Editing a minibinder against 5-hydroxyisourate hydrolase

The surface this binder covers on bacterial 5-hydroxyisourate hydrolase is made of strands and loops, with arginines and histidines lying alongside leucines and a tyrosine. The binder, 66 residues long, meets it with its second and third helices.

Target sequence: MSTSPITTHVLDTSRGRPAEGVPVVLERLEDSGEAVVLGRGETDADGRLRDLLPPEPRPKPGTYRITFDTGAYFAAHGTTGFYPSVAITFHLRAPEEHHHVPLLLNPYGFSTYRGS

Starting binder: SIEHLTPSELREQTREALAEAIRLGKINEKLYRYFQEKLEEFERNGGKDEEERRDQRDILLFLRLQ

Predicted structure:
Amino acid sequence: MSTSPITTHVLDTSRGRPAEGVPVVLERLEDSGEAVVLGRGETDADGRLRDLLPPEPRPKPGTYRITFDTGAYFAAHGTTGFYPSVAITFHLRAPEEHHHVPLLLNPYGFSTYRGS
Amino acid sequence: SIEHLTPSELREQTREALAEAIRLGKINEKLYRYFQEKLEEFERNGGKDEEERRDQRDILLFLRLQ
Repeated sequence: MSTSPITTHVLDTSRGRPAEGVPVVLERLEDSGEAVVLGRGETDADGRLRDLLPPEPRPKPGTYRITFDTGAYFAAHGTTGFYPSVAITFHLRAPEEHHHVPLLLNPYGFSTYRGS
Repeated sequence: SIEHLTPSELREQTREALAEAIRLGKINEKLYRYFQEKLEEFERNGGKDEEERRDQRDILLFLRLQ
């Protein structure tokens, strides 16, 4: 209990460690093209962010975007990276399901997938 | 699916995936040690907490997708 219905986990694959202190913004994208900010936070010492949204109400179906300030993260570690930010847009179709959107990050590449 | 694994199954499958990932060079030694530490914590705590089980499932899926 207590976990946001939308969560993330950031791993720095170049350092082989969780990525602590990555600023994150969660938005819902409206049909108009307008983005509505729903939550903000920073990844913790395990690279996780668990409180982007309150547990209730459940998020409505729609298009969501999670944005990671990877530039700030790399700058804090004295590393030059290719990505000033990474934005991942995903469908939320089943509000009763947990949506976990991890980021695997290195200075010159990233990947994401739907986690569990 | 991994969502229905018991704590014991989750532990064993994570151990297997972790061994495979390091053997194949899919993760480096630092990340291996980090995941090994998390697995040991999971074993000590018995997997009773939903948040701990969720975290461990996340690790298992990550390892399998490498």

Each variant is built on the running best, initially the starting binder, and compared with it. Edits always refer to binder residues. All structures and outcomes here are computed, and none has been confirmed by experiment.

What does F35Y+E51K do? F35 in helix 2 rests on target L11, and E51 in helix 3 forms a salt bridge with target R50.

Result: Computed binding goes down sharply, and no reliable pose emerges. Lysine facing arginine suggests repulsion, though the added hydroxyl at 35 may also matter.

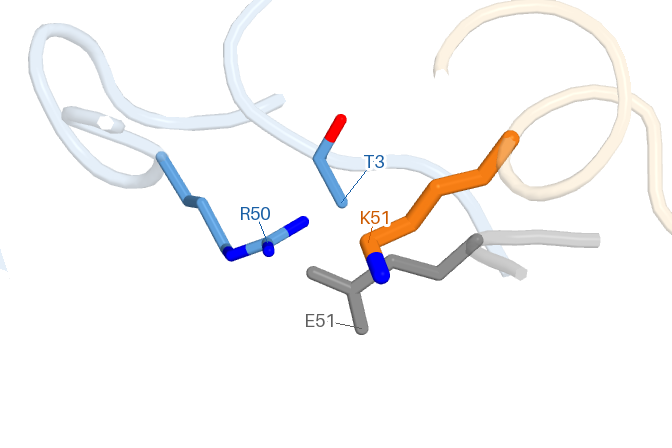
E51K near target T3 and R50, with the old side chain gray, the new one orange and target residues blue. Dashes in these pictures mark polar contacts in a single prediction; the text counts only contacts that most of the models share.

How does K30T+E51L+L61P fare? K30 in helix 2 touches target G16, E51 pairs with target R50, and L61 in helix 3 lies against target Y113 and G115.

Result: It is a much poorer predicted binder, with no dependable placement. Proline probably disrupts helix 3, and leucine cannot keep the salt bridge.

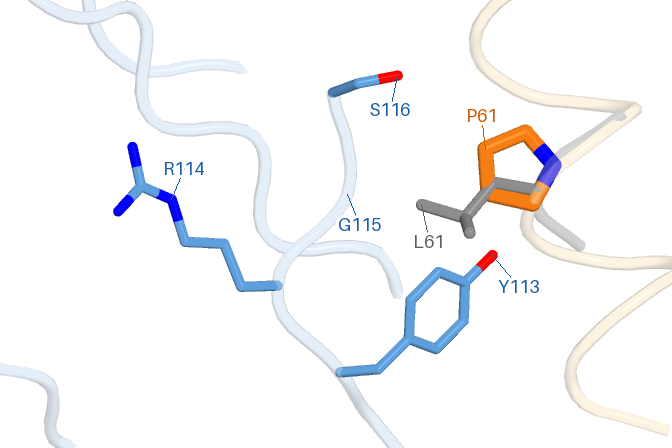
L61P on the earlier pose, near target Y113 through S116.

What about I2N+D55I? Loop residue I2 grazes target S116, while D55 in helix 3 pairs with both target R48 and R50.

Result: The pair is predicted to impair binding severely, leaving the pose uncertain. Removing an acid from beside two arginines is a plausible cause.

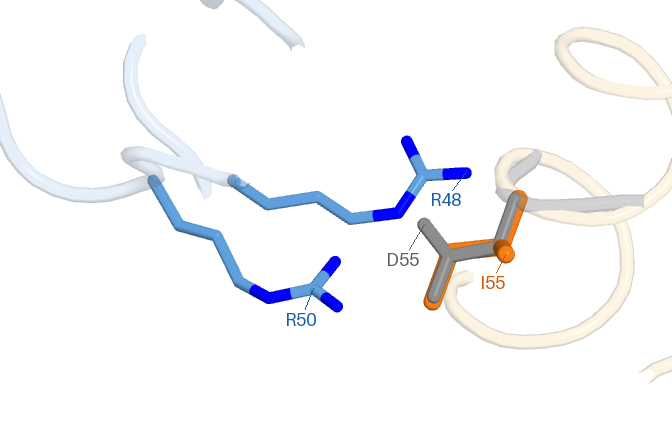
D55I on the earlier pose, near target R48 and R50.

What happens with R23E+F62H? R23 in helix 1 has no lasting target contact, and F62 in helix 3 sits against target L104 and Y113.

Result: Computed binding is about unchanged, and the edits are not kept. H62 retains both neighbors, adds target L11 and P102, and hydrogen-bonds to target Y113, so another ring seems tolerable here.

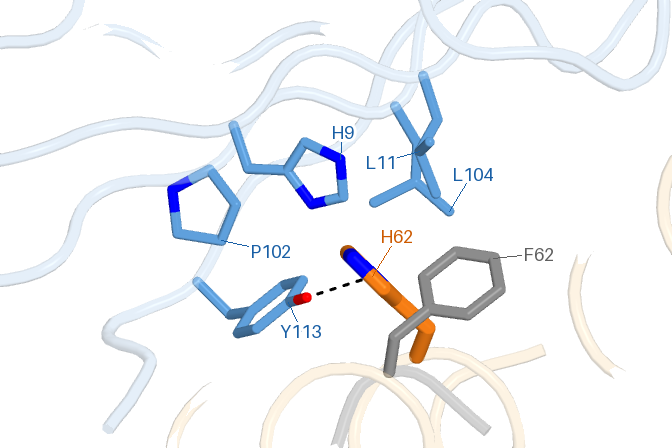
F62H among target H9, L11, P102, L104 and Y113.

What comes of E3I+P7A? Neither E3 in the opening loop nor P7 in helix 1 touches the target consistently.

Result: Predicted binding stays about level, so the starting binder remains the running best. I3 only brushes target S116, and A7 stays off the interface.

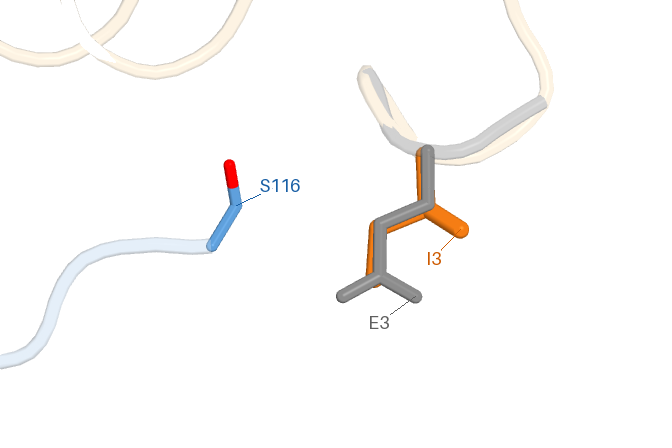
E3I near target S116.

How does E3R+L31S+L65K compare? E3 is off the interface, L31 in helix 2 touches target G16, and L65 in helix 3 leans on target Y113.

Result: It is expected to be a far weaker binder, without a trustworthy pose. Added positive charge may suit this arginine-rich surface poorly, but the three edits cannot be separated.

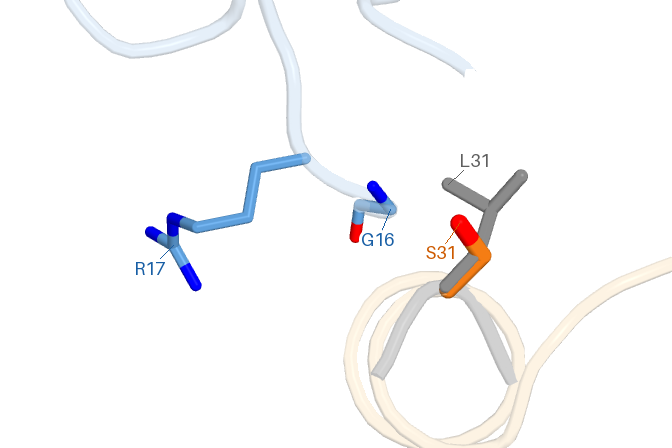
L31S on the earlier pose, near target G16 and R17.

What does E3I+L61H do? E3 has no regular partner, and L61 lies against target Y113 and G115.

Result: Computed binding goes up, and this becomes the running best. H61 keeps both contacts and adds a hydrogen bond to target S116, which a leucine side chain cannot make. Since I3 makes no lasting contact and E3I+P7A changed little, histidine is the likelier contributor.

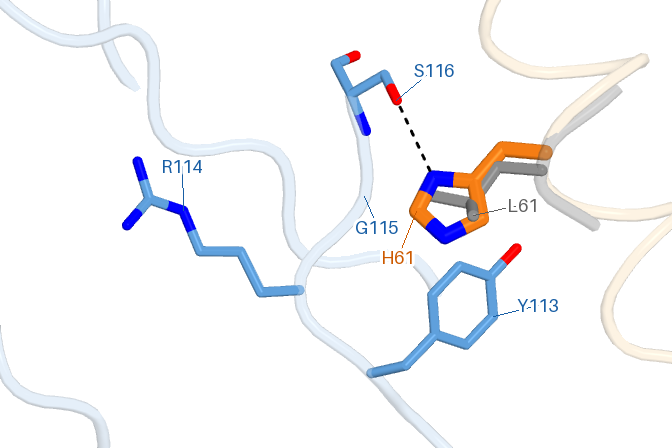
L61H beside target Y113 through S116.

What about E52D+D55I? E52 in helix 3 has no stable target contact, while D55 pairs with target R48 and R50.

Result: The combination is computed to be unfavorable. I55 rests on target H9 and R48, and D52 picks up a salt bridge to target R48, but binder E51 loses its bridge to target R50. An acid at 52 apparently does not replace one at 55.

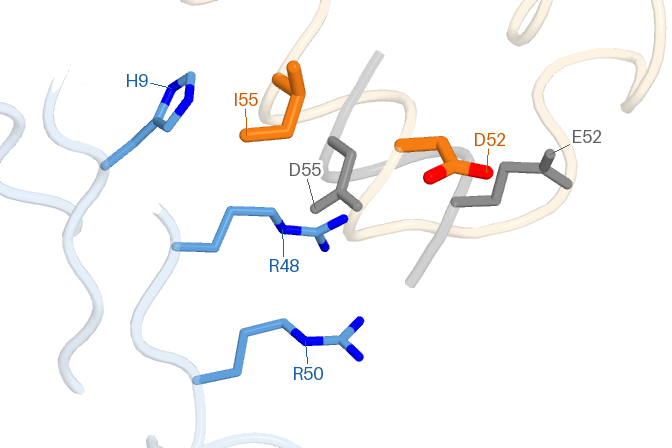
D55I and E52D near target H9, R48 and R50.

How does N28W+L31Q+Q66W fare? Loop residues N28 and Q66 skim the target, the first at T13, R15 and G16 and the second at L104. L31 shares a backbone hydrogen bond with target G16.

Result: It is a poorer predicted binder. Q31 bonds to the backbone of target R15, W66 meets target T13, and W28 finds no partner. The pose shifts, and binder D55 and D58 each lose a salt bridge, which may outweigh the gains.

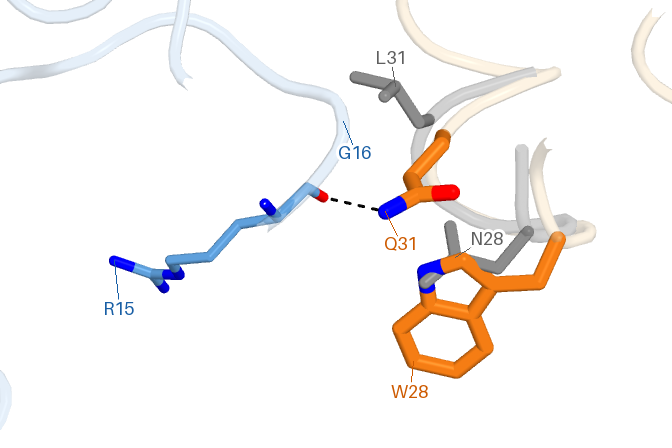
L31Q and N28W near target R15 and G16, with the old binder overlaid.

What happens with Y34M+R54L+L65I? Y34 in helix 2 rests on target P18 and hydrogen-bonds to target D46. R54 in helix 3 touches target H98, and L65 touches target Y113.

Result: Computed binding goes down steeply, with no clear pose. Methionine lacks tyrosine's ring and hydroxyl, one possible reason among three changes.

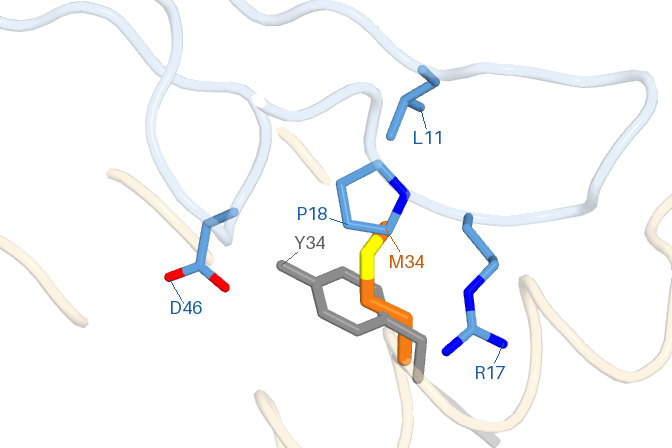
Y34M on the earlier pose, near target L11, R17, P18 and D46.

What comes of Q36R+E52D? Neither Q36 in helix 2 nor E52 holds a target contact.

Result: The edits are predicted to impair binding. Neither new residue engages the target, yet the pose shifts and binder Y34 and K38 lose their bonds to target D46. The edited residues' contacts do not explain the shift.

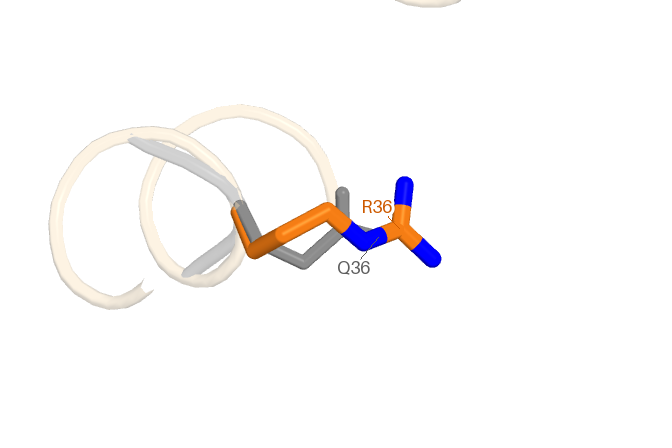
Q36R with the old binder overlaid and no target residue close enough to draw.

How does D55E+L65A compare? D55 pairs with target R48 and R50, and L65 leans on target Y113.

Result: It is expected to be a weaker binder. E55 keeps only the bridge to target R48, A65 loses contact, and binder L31 lets go of target G16. The longer acid may nudge the binder out of place, though its effect is not isolated.

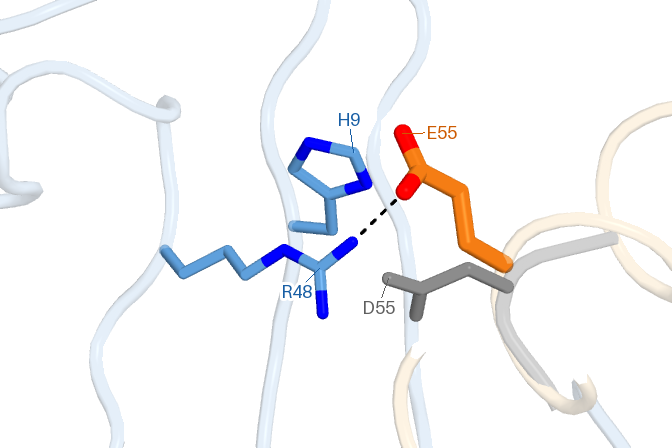
D55E near target H9 and R48, with the old binder overlaid.

What does E51Y+H61Q do? E51 pairs with target R50, while H61 touches target Y113 and G115 and bonds to target S116.

Result: Computed binding goes down. Y51 still touches target R50 and bonds to the backbone of target M1. Q61 bonds to the backbone of target R114 and S116 but leaves target G115. These bonds seem not to repay the lost salt bridge and ring packing.

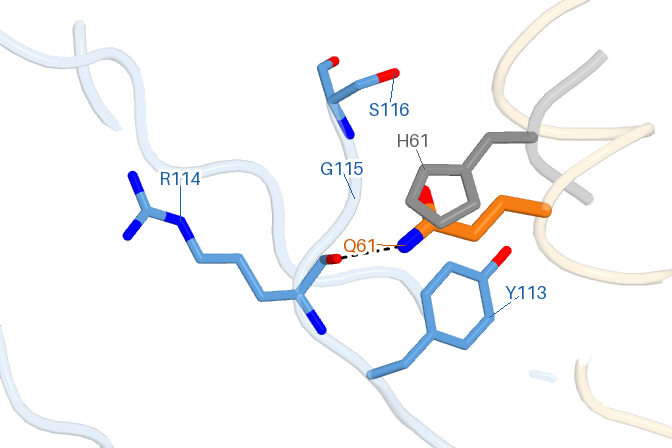
H61Q beside target Y113 through S116.

What about K30Q+Y34M+D55E? K30 touches target G16 near the like-charged target R17. Y34 engages target P18 and D46, and D55 pairs with target R48 and R50.

Result: The set is computed to be strongly unfavorable, with no settled pose. Y34M and D55E both appeared in earlier setbacks, so either may contribute.

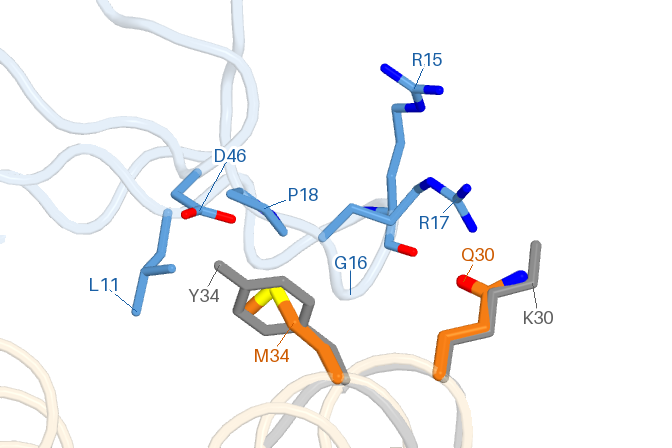
Y34M and K30Q on the earlier pose, near target G16, R17, P18 and D46.

How does L31A+D55M+D58H fare? L31 holds target G16, and D55 target R48 and R50. D58 in helix 3 pairs with target R48 and hydrogen-bonds to target H9 and H100.

Result: It is a far poorer predicted binder and cannot be placed reliably. Losing two acids probably leaves the target's basic patch poorly matched.

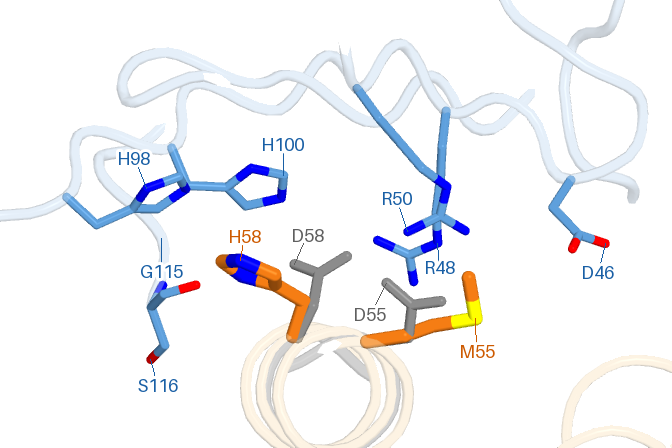
D58H and D55M on the earlier pose, near target R48, R50, H98 and H100.

What happens with D55Y+D58H? The same two aspartates facing the target's arginines and histidines change, while L31 stays.

Result: Computed binding again drops heavily, with no credible pose. Replacing these two residues is enough, probably through lost charge, added bulk or both.

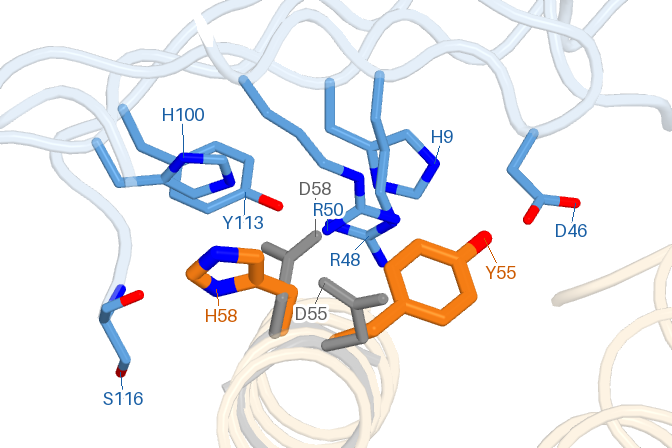
D58H and D55Y on the earlier pose, near target H9, R48, R50 and H100.

What comes of K30E+L31T+L65A? K30 sits near target R17, both K30 and L31 touch target G16, and L65 leans on target Y113.

Result: The edits are predicted to improve binding greatly, and all three enter the running best. E30 forms a salt bridge with target R17, T31 hydrogen-bonds to the backbone of target G16, and A65 has no lasting contact. The pose shifts, costing binder D55 its bridge to target R50 and binder D58 its bridge to target R48. Turning repulsion into attraction at 30 is a plausible reason for the gain, but no variant tests it alone.

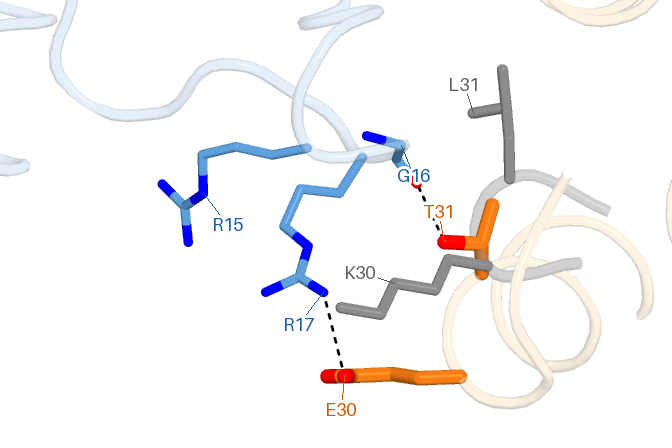
L31T and K30E beside target R15, G16 and R17.

How does I2N+T31L+D55I compare? I2 now has no regular partner, T31 bonds to target G16, and D55 touches target H9 and pairs with target R48.

Result: It is expected to be a much weaker binder. N2 grazes target S116, L31 still holds target G16, and I55 keeps the packing without the salt bridge. The pose shifts, and binder E51 loses its bridge too. Lost charge pairing again seems a likely cause.

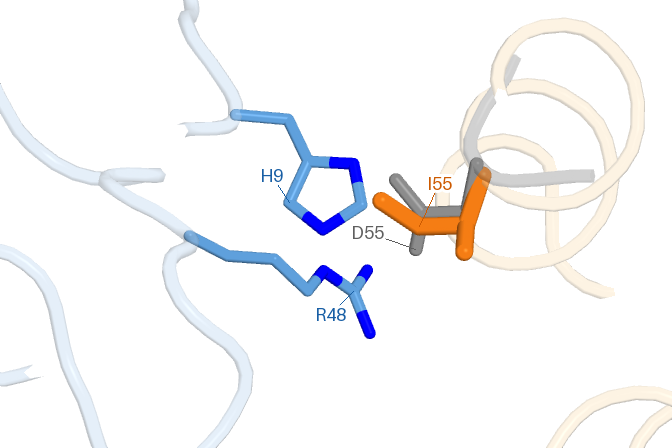
D55I beside target H9 and R48.

The best design overall carries E3I+K30E+L31T+L61H+L65A. It is a far better predicted binder than the start, with a confidently modelled interface.

Final binder: SIIHLTPSELREQTREALAEAIRLGKINEETYRYFQEKLEEFERNGGKDEEERRDQRDILHFLRAQ

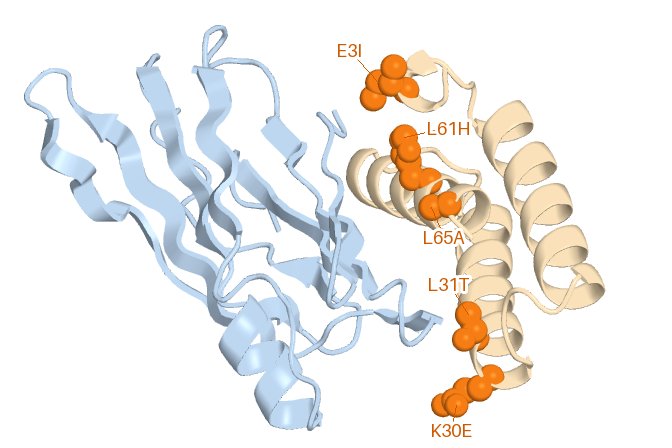
The final complex, with the target pale blue, the binder pale orange and side chains that differ from the start as orange spheres.

The predictions favor acids facing this target's arginines and histidines: binder E30 at target R17, E51 at target R50, D55 at target R48, and D58 at target H9 and H100. Every variant replacing E51, D55 or D58 lowers computed binding, even with glutamate at 55, although each carries more than one edit.

Around these acids, the favored design has threonine at 31 against target G16, tyrosine at 34 spanning target P18 and D46, and lysine at 38 paired with target D46. Rings suit the end of helix 3, with histidine at 61 on target Y113 and phenylalanine at 62 on target L11, while 65 can be small. The predictions argue against positive charges facing the target's arginines, proline within helix 3, and trading the interface acids for hydrophobic or bulky side chains.